# Tuning a minibinder against a DUF985 protein

The target is a DUF985 domain-containing protein from Pseudomonadota.

Target sequence: MNTPTAEALIQRLKLQPHPEGGYFRQTWVAKAKDGTRPAGTCIYFLLKAGENSHWHRVDAVEIWHYYAGAPLILSLSETDGGPARDVILGPDFAQGQEPQRIVPKGVWQAARSTGDYTLVGCTVSPGFRFEGFELAPVGFDIARA

Starting binder sequence: MSIEELVKEVIKSLKEEDHASATAYLIELAMKVTPETRKAVLEVLGKEAPKQLKYFKKLLKRR

Predicted structure:
Amino acid sequence: MNTPTAEALIQRLKLQPHPEGGYFRQTWVAKAKDGTRPAGTCIYFLLKAGENSHWHRVDAVEIWHYYAGAPLILSLSETDGGPARDVILGPDFAQGQEPQRIVPKGVWQAARSTGDYTLVGCTVSPGFRFEGFELAPVGFDIARA
Amino acid sequence: MSIEELVKEVIKSLKEEDHASATAYLIELAMKVTPETRKAVLEVLGKEAPKQLKYFKKLLKRR
């Protein structure tokens, strides 16, 4: 089998660890005039077994694009109280997976891999900005349905 | 990574328009700042990355 390991991908794609879980690298930011918000941004994002993308939300639409590895569970909630819904990001349409999943602006999102790792792309439009990025408080969780 | 190194990486990432990295380093910095280092870090960010200061204070409240 020629499926790369998580470590091989981390090295090849020059991913760095994220303090809130996973490994990432920004691959693109749209050019923007005079400090205006870019039209979009894109990153690679890799989650290993046992790593979580903890509850967060952004002030823009985010799309998760499956690239490699095991399917990923993406948990979504429109409210703080939930219930959260799980969708599967992955390549197997017959099992109800989809390789693209859209997270609307302001919707809580969390993620975990179902296997050794999952590699995805994440696009944000308009582009990712720190003041629009909200991490949930420590201990915050949203119950699933 | 030391607090001084994290501040340098925030500034570098902003200069490179690497918003994902800048945010990640700010989060790690907020995790590592102590009562003893808080004032110095806020002063440096106020000088070197003033737009990020409000967000950084928000991250500190998250702890």

All structures and outcomes described here are computed predictions, not laboratory observations.

## Helix 2 beside target F24 and P19

Q: Binder A20 rests against target F24, and its backbone hydrogen-bonds to target Q26. What does A20L do?

A: It ranks worse than the parent, meaning the best design so far, which is replaced only when a trial improves on it. Leucine reaches target I43 and F128, but binder positions 19 and 20 lose their backbone bonds to Q26. The extra bulk may shift the helix.

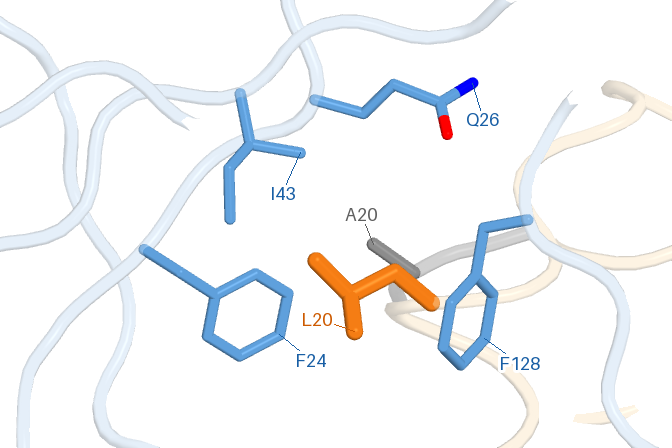
A20L with target F24, Q26, I43 and F128, showing the old side chain in gray, the new one in orange and target residues in blue. The close-ups each come from a single predicted structure, whose polar contacts are dashed; only those that persist from model to model count as bonds in the text.

Q: Binder A24 lies against target H18, P19 and F24. How does A24L fare?

A: Far worse than the parent. No reliable bound arrangement is predicted, which suggests that the helix sits too close to the target here to admit leucine.

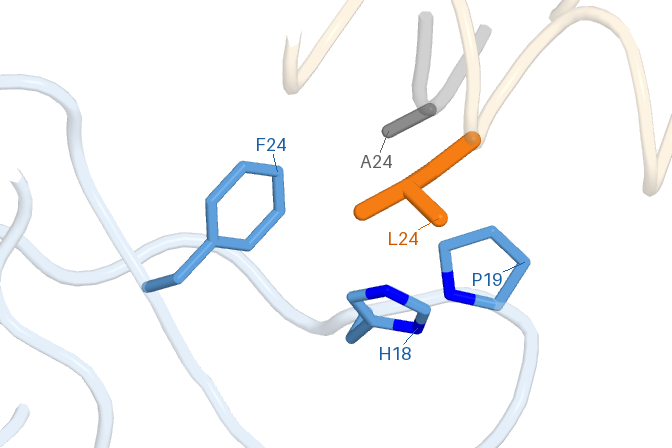
A24L with target H18, P19 and F24.

Q: Binder E28 touches target P19. What follows from E28I?

A: The design ranks far worse. Isoleucine still touches P19, and binder S21 gains a hydrogen bond to target Q16, but binder A24 loses target H18 and binder M31 loses P19. The branched side chain may disturb its neighbors' fit.

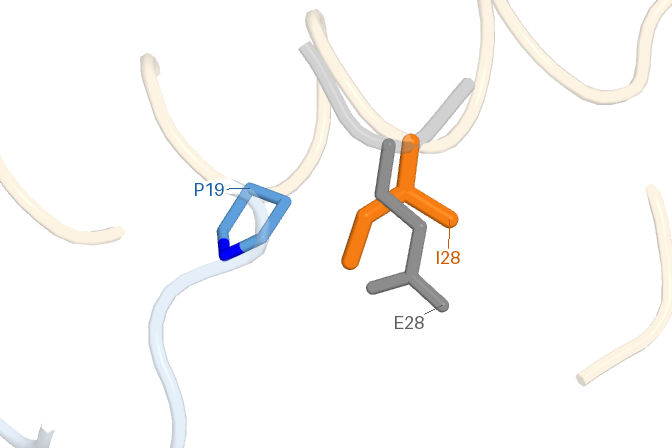
E28I beside target P19.

## The patch around target F130 and F133

Q: Binder Y55, on helix 4, contacts target F130 and F133 and hydrogen-bonds to the F133 backbone. What about Y55W?

A: It ranks about the same. Tryptophan keeps those contacts and adds a bond to the F130 backbone. Binder S21 also bonds to target Q16, while binder T23 loses F130, so gains and losses may cancel.

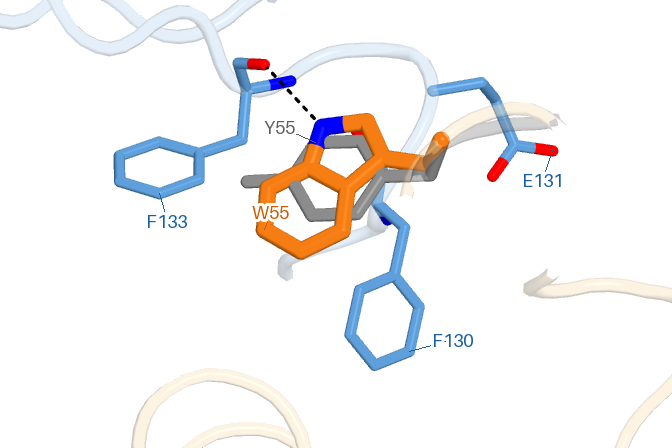
Y55W with target F130, E131 and F133.

Q: Binder T23 nestles among target F128, F130 and F133. How does T23M compare?

A: The ranking hardly moves. Methionine meets the same rings, and binder L14, D18 and H19 gain contacts. These are perhaps offset as binder H19 and A20 lose their backbone bonds to target Q26 and binder I27 leaves target L135.

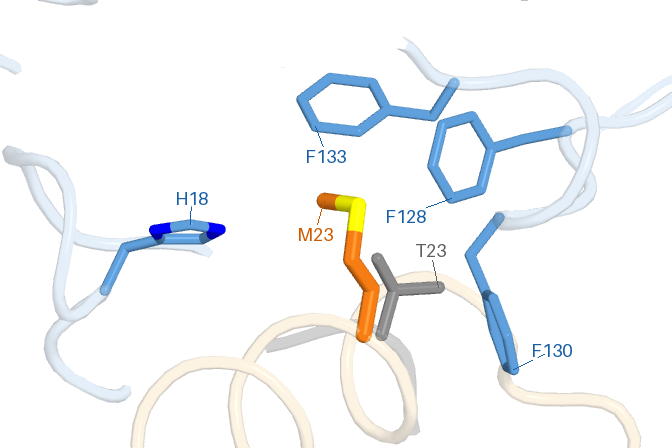
T23M among target H18, F128, F130 and F133.

## The start of helix 2 and target Q26

Q: What happens with A20V, where the binder's alanine meets target F24 and Q26?

A: This trial ranks about level with the parent. Valine adds target I43 and F128, which may compensate for the backbone bonds to Q26 lost at binder positions 19 and 20.

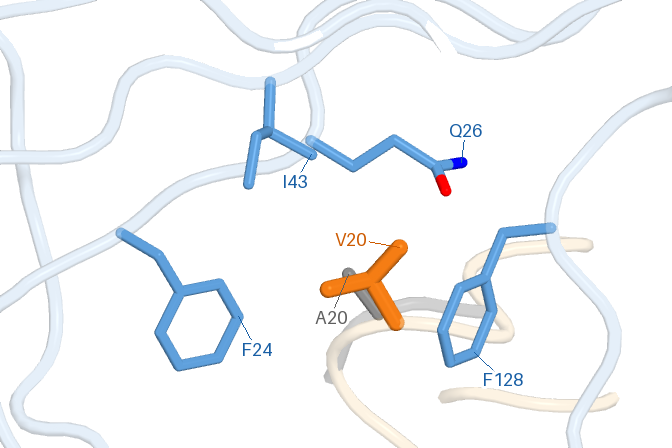
A20V with target F24, Q26, I43 and F128.

Q: Binder D18, in the loop before helix 2, only grazes target Q26. What does D18S do?

A: It ranks far worse. Serine settles against Q26 and new contacts appear with target F128 and Q16, but binder H19 and A20 lose their bonds to Q26, and A20 leaves target F24. Aspartate may help position the start of the helix.

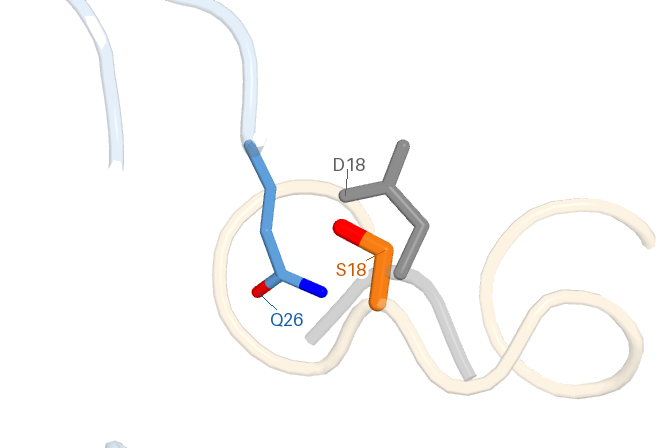
D18S beside target Q26.

Q: Binder H19 bonds to target Q26 through its backbone. How does H19N fare?

A: There is little change in rank. Asparagine contacts target F128 and binder D18 leans on Q26, possibly making up for the backbone bonds lost at binder positions 19 and 20.

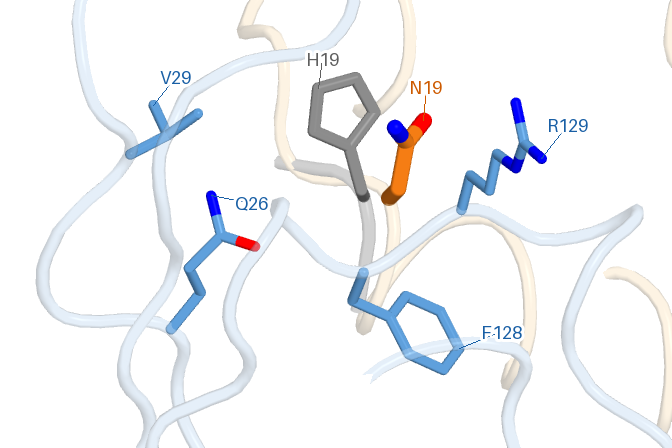
H19N with target Q26, V29, F128 and R129.

## The rim near target E131, Q16 and E20

Q: Binder K51, on helix 4, makes only glancing contact with target F130. What comes of K51I?

A: The design ranks much like the parent. Isoleucine merely brushes target E131, although binder L14 gains target F130 and binder S21 bonds to target Q16. The position seems too peripheral to matter much.

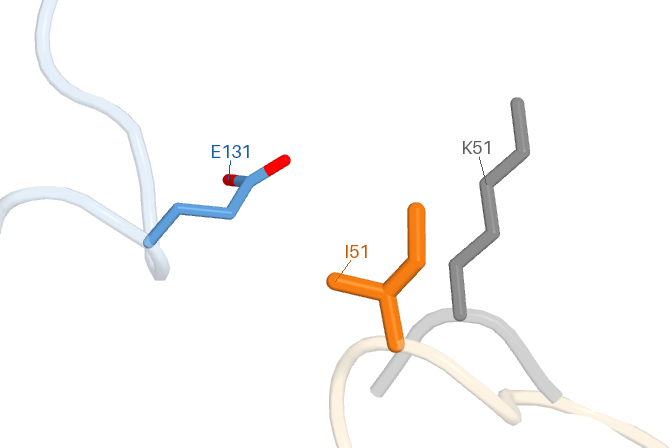
K51I near target E131.

Q: Binder Y25 is just within reach of target Q16. What is the effect of Y25N?

A: The ranking is essentially unchanged. Asparagine makes no lasting contact with the target, so the tyrosine ring probably contributes little.

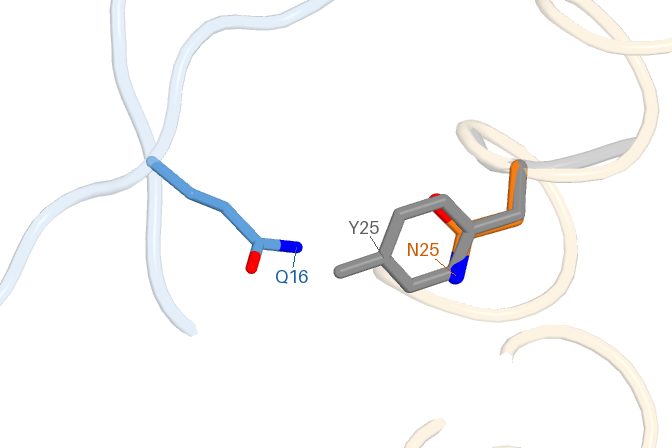
Y25N near target Q16.

Q: Binder M31, on helix 2, lies against target P19. What does M31R do?

A: It ranks better, and the substitution is carried forward. Arginine keeps the P19 contact, hydrogen-bonds to its backbone and forms a salt bridge with target E20, which binder R62 gives up. Binder H19 and L59 gain target F128 and F130, respectively. A polar side chain probably suits this acidic loop better than methionine does.

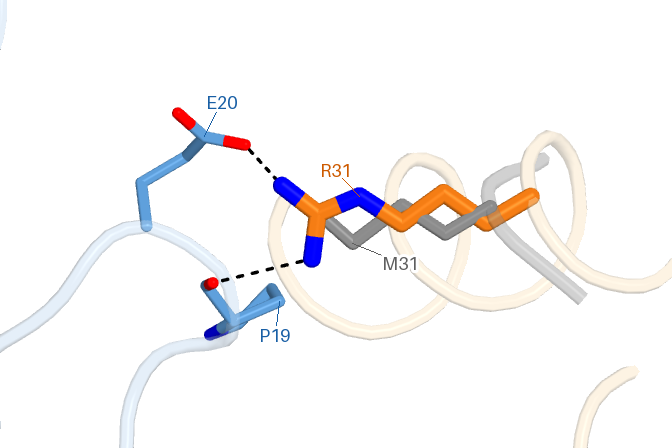
M31R with target P19 and E20.

## Both ends of helix 2

Q: In the parent carrying M31R, binder D18 still scarcely meets target Q26. How does D18K compare?

A: It ranks far worse. Lysine also just grazes Q26, and the contacts do not explain the drop. Both serine and lysine remove a negative charge, which may be needed to stabilize the amino end of helix 2.

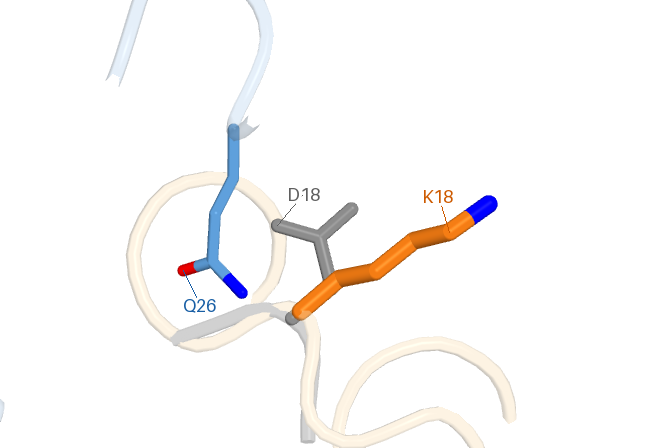
D18K beside target Q26.

Q: Binder R31 touches target P19, bonds to its backbone and pairs with target E20. What about R31K?

A: The two rank about equally, and arginine stays. Lysine keeps the hydrogen bond and salt bridge without resting on P19, so that packing appears dispensable.

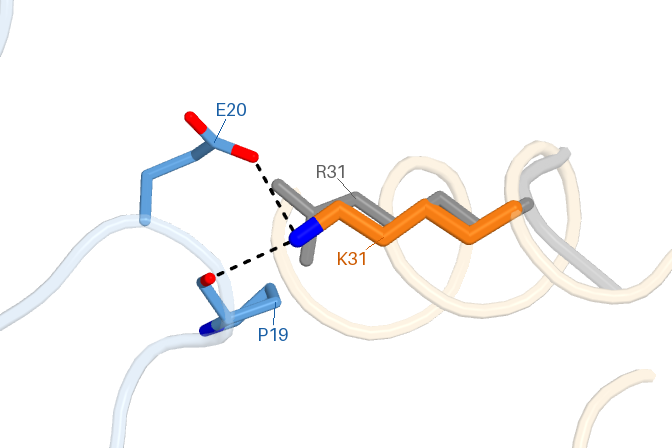
R31K with target P19 and E20.

Q: Binder A20 still touches target F24 and bonds to target Q26. What does A20V do with M31R present?

A: Here it ranks far worse. Valine keeps the backbone bond and adds packing with target Q26, I43 and F128. However, binder H19, L26 and I27 lose target F128, F130 and E20, respectively. This parent's fit may be less forgiving of bulk, so a substitution that is neutral in one design can be costly in another.

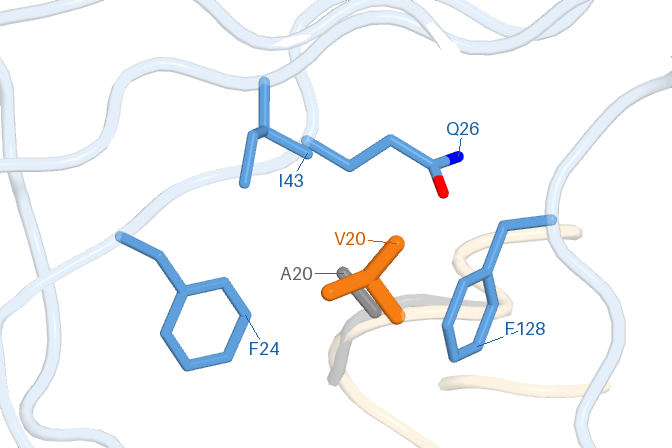
A20V with target F24, Q26, I43 and F128.

Q: How does A20F fare, replacing the same binder alanine next to target F24 and Q26?

A: The result is a far worse ranking. The ring reaches target H18, F24, I43 and F128, but binder H19 loses its bond to Q26, and binder T23 and L26 leave target F130. Local gains seem to come at the expense of the helix's overall seating.

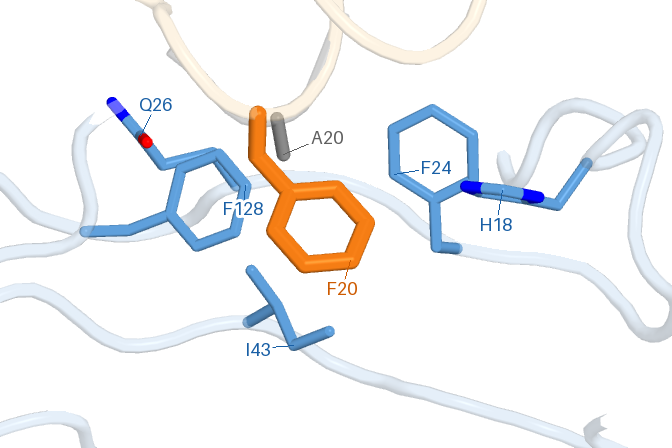
A20F among target H18, F24, Q26, I43 and F128.

## The target loops around E131 and E20

Q: Binder Y55 now contacts target F130, E131 and F133 and bonds to the F133 backbone. What does Y55Q do?

A: The design ranks better and becomes the parent. Glutamine gives up packing with F133 but keeps the backbone bond and the other contacts. Binder L59 gains target L135 and binder R62 gains target V138, suggesting that a slimmer side chain lets helix 4 settle closer.

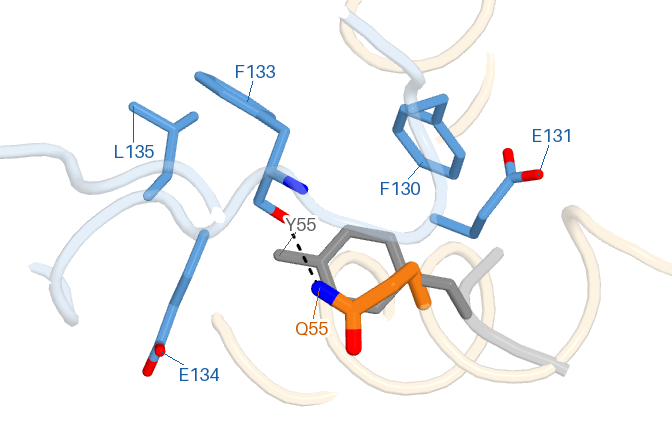
Y55Q with target F130, E131, F133, E134 and L135.

Q: With Y55Q in place, binder R31 still engages target P19 and E20. What follows from R31N?

A: The rank holds about steady, so the parent keeps arginine. Asparagine only skims E20. The salt bridge thus seems unnecessary in this parent, and the benefit of M31R may owe more to polarity than to charge.

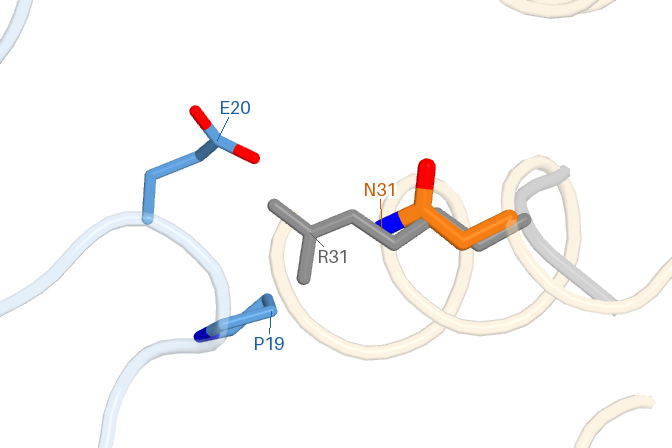
R31N with target P19 and E20.

Q: Binder Q52 rests on target F130 and hydrogen-bonds to target E131. How does Q52L compare?

A: It ranks worse. Leucine keeps F130 but cannot form the side-chain bond. Despite some new contacts elsewhere, binder T23 loses F130, and binder H19 and A20 lose their bonds to target Q26. The link to E131 may help orient the whole binder.

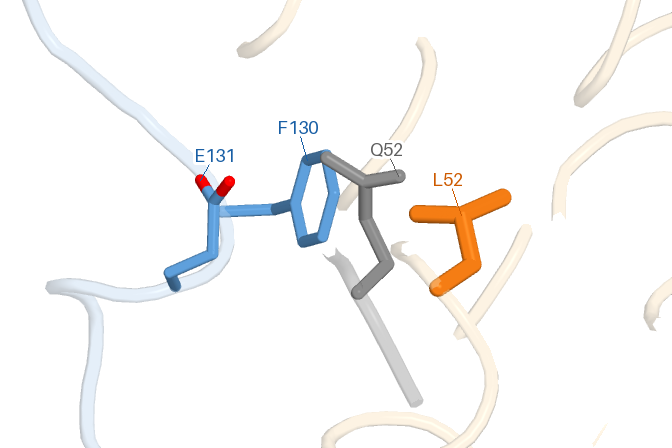
Q52L with target F130 and E131.

## The whole interface

The best design carries M31R and Y55Q. It ranks far better than the starting binder, and its interface is predicted with confidence.

Final binder sequence: MSIEELVKEVIKSLKEEDHASATAYLIELARKVTPETRKAVLEVLGKEAPKQLKQFKKLLKRR

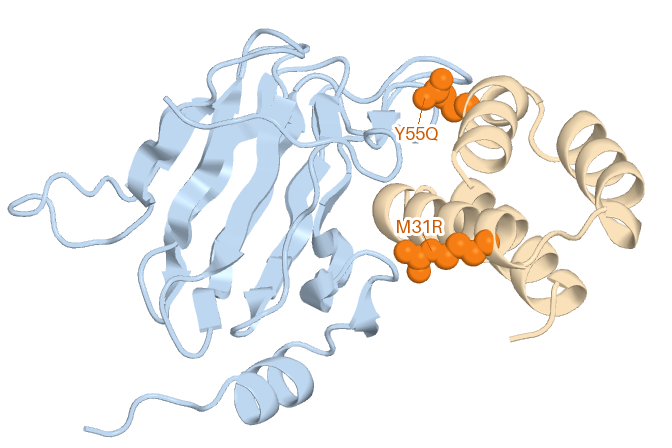
The final complex, with the target in pale blue, the binder in pale orange and the M31R and Y55Q side chains as orange spheres.

The predictions favor a binder whose helix 2 lies close to the target. Binder A20 and A24 fit against target F24, while binder T23, L26 and I27 cover target F128, F130, F133 and P19. The backbone of binder E17, H19 and A20 bonds to target Q26. At binder position 31 a polar residue is favored, with lysine and asparagine each ranking about level with arginine.

On helix 4, the predictions favor glutamine at binder positions 52 and 55, where it can touch target F130 while bonding to target E131 or the F133 backbone. Binder F56, L59 and R62 extend this surface from target F130 to L135 and V138.

The predictions argue against enlarging binder A20 or A24, putting isoleucine at binder E28 or leucine at binder Q52, and replacing binder D18, however slight its contact. Extra contacts at one position are a poor guide to predicted binding unless the rest of the interface stays in place.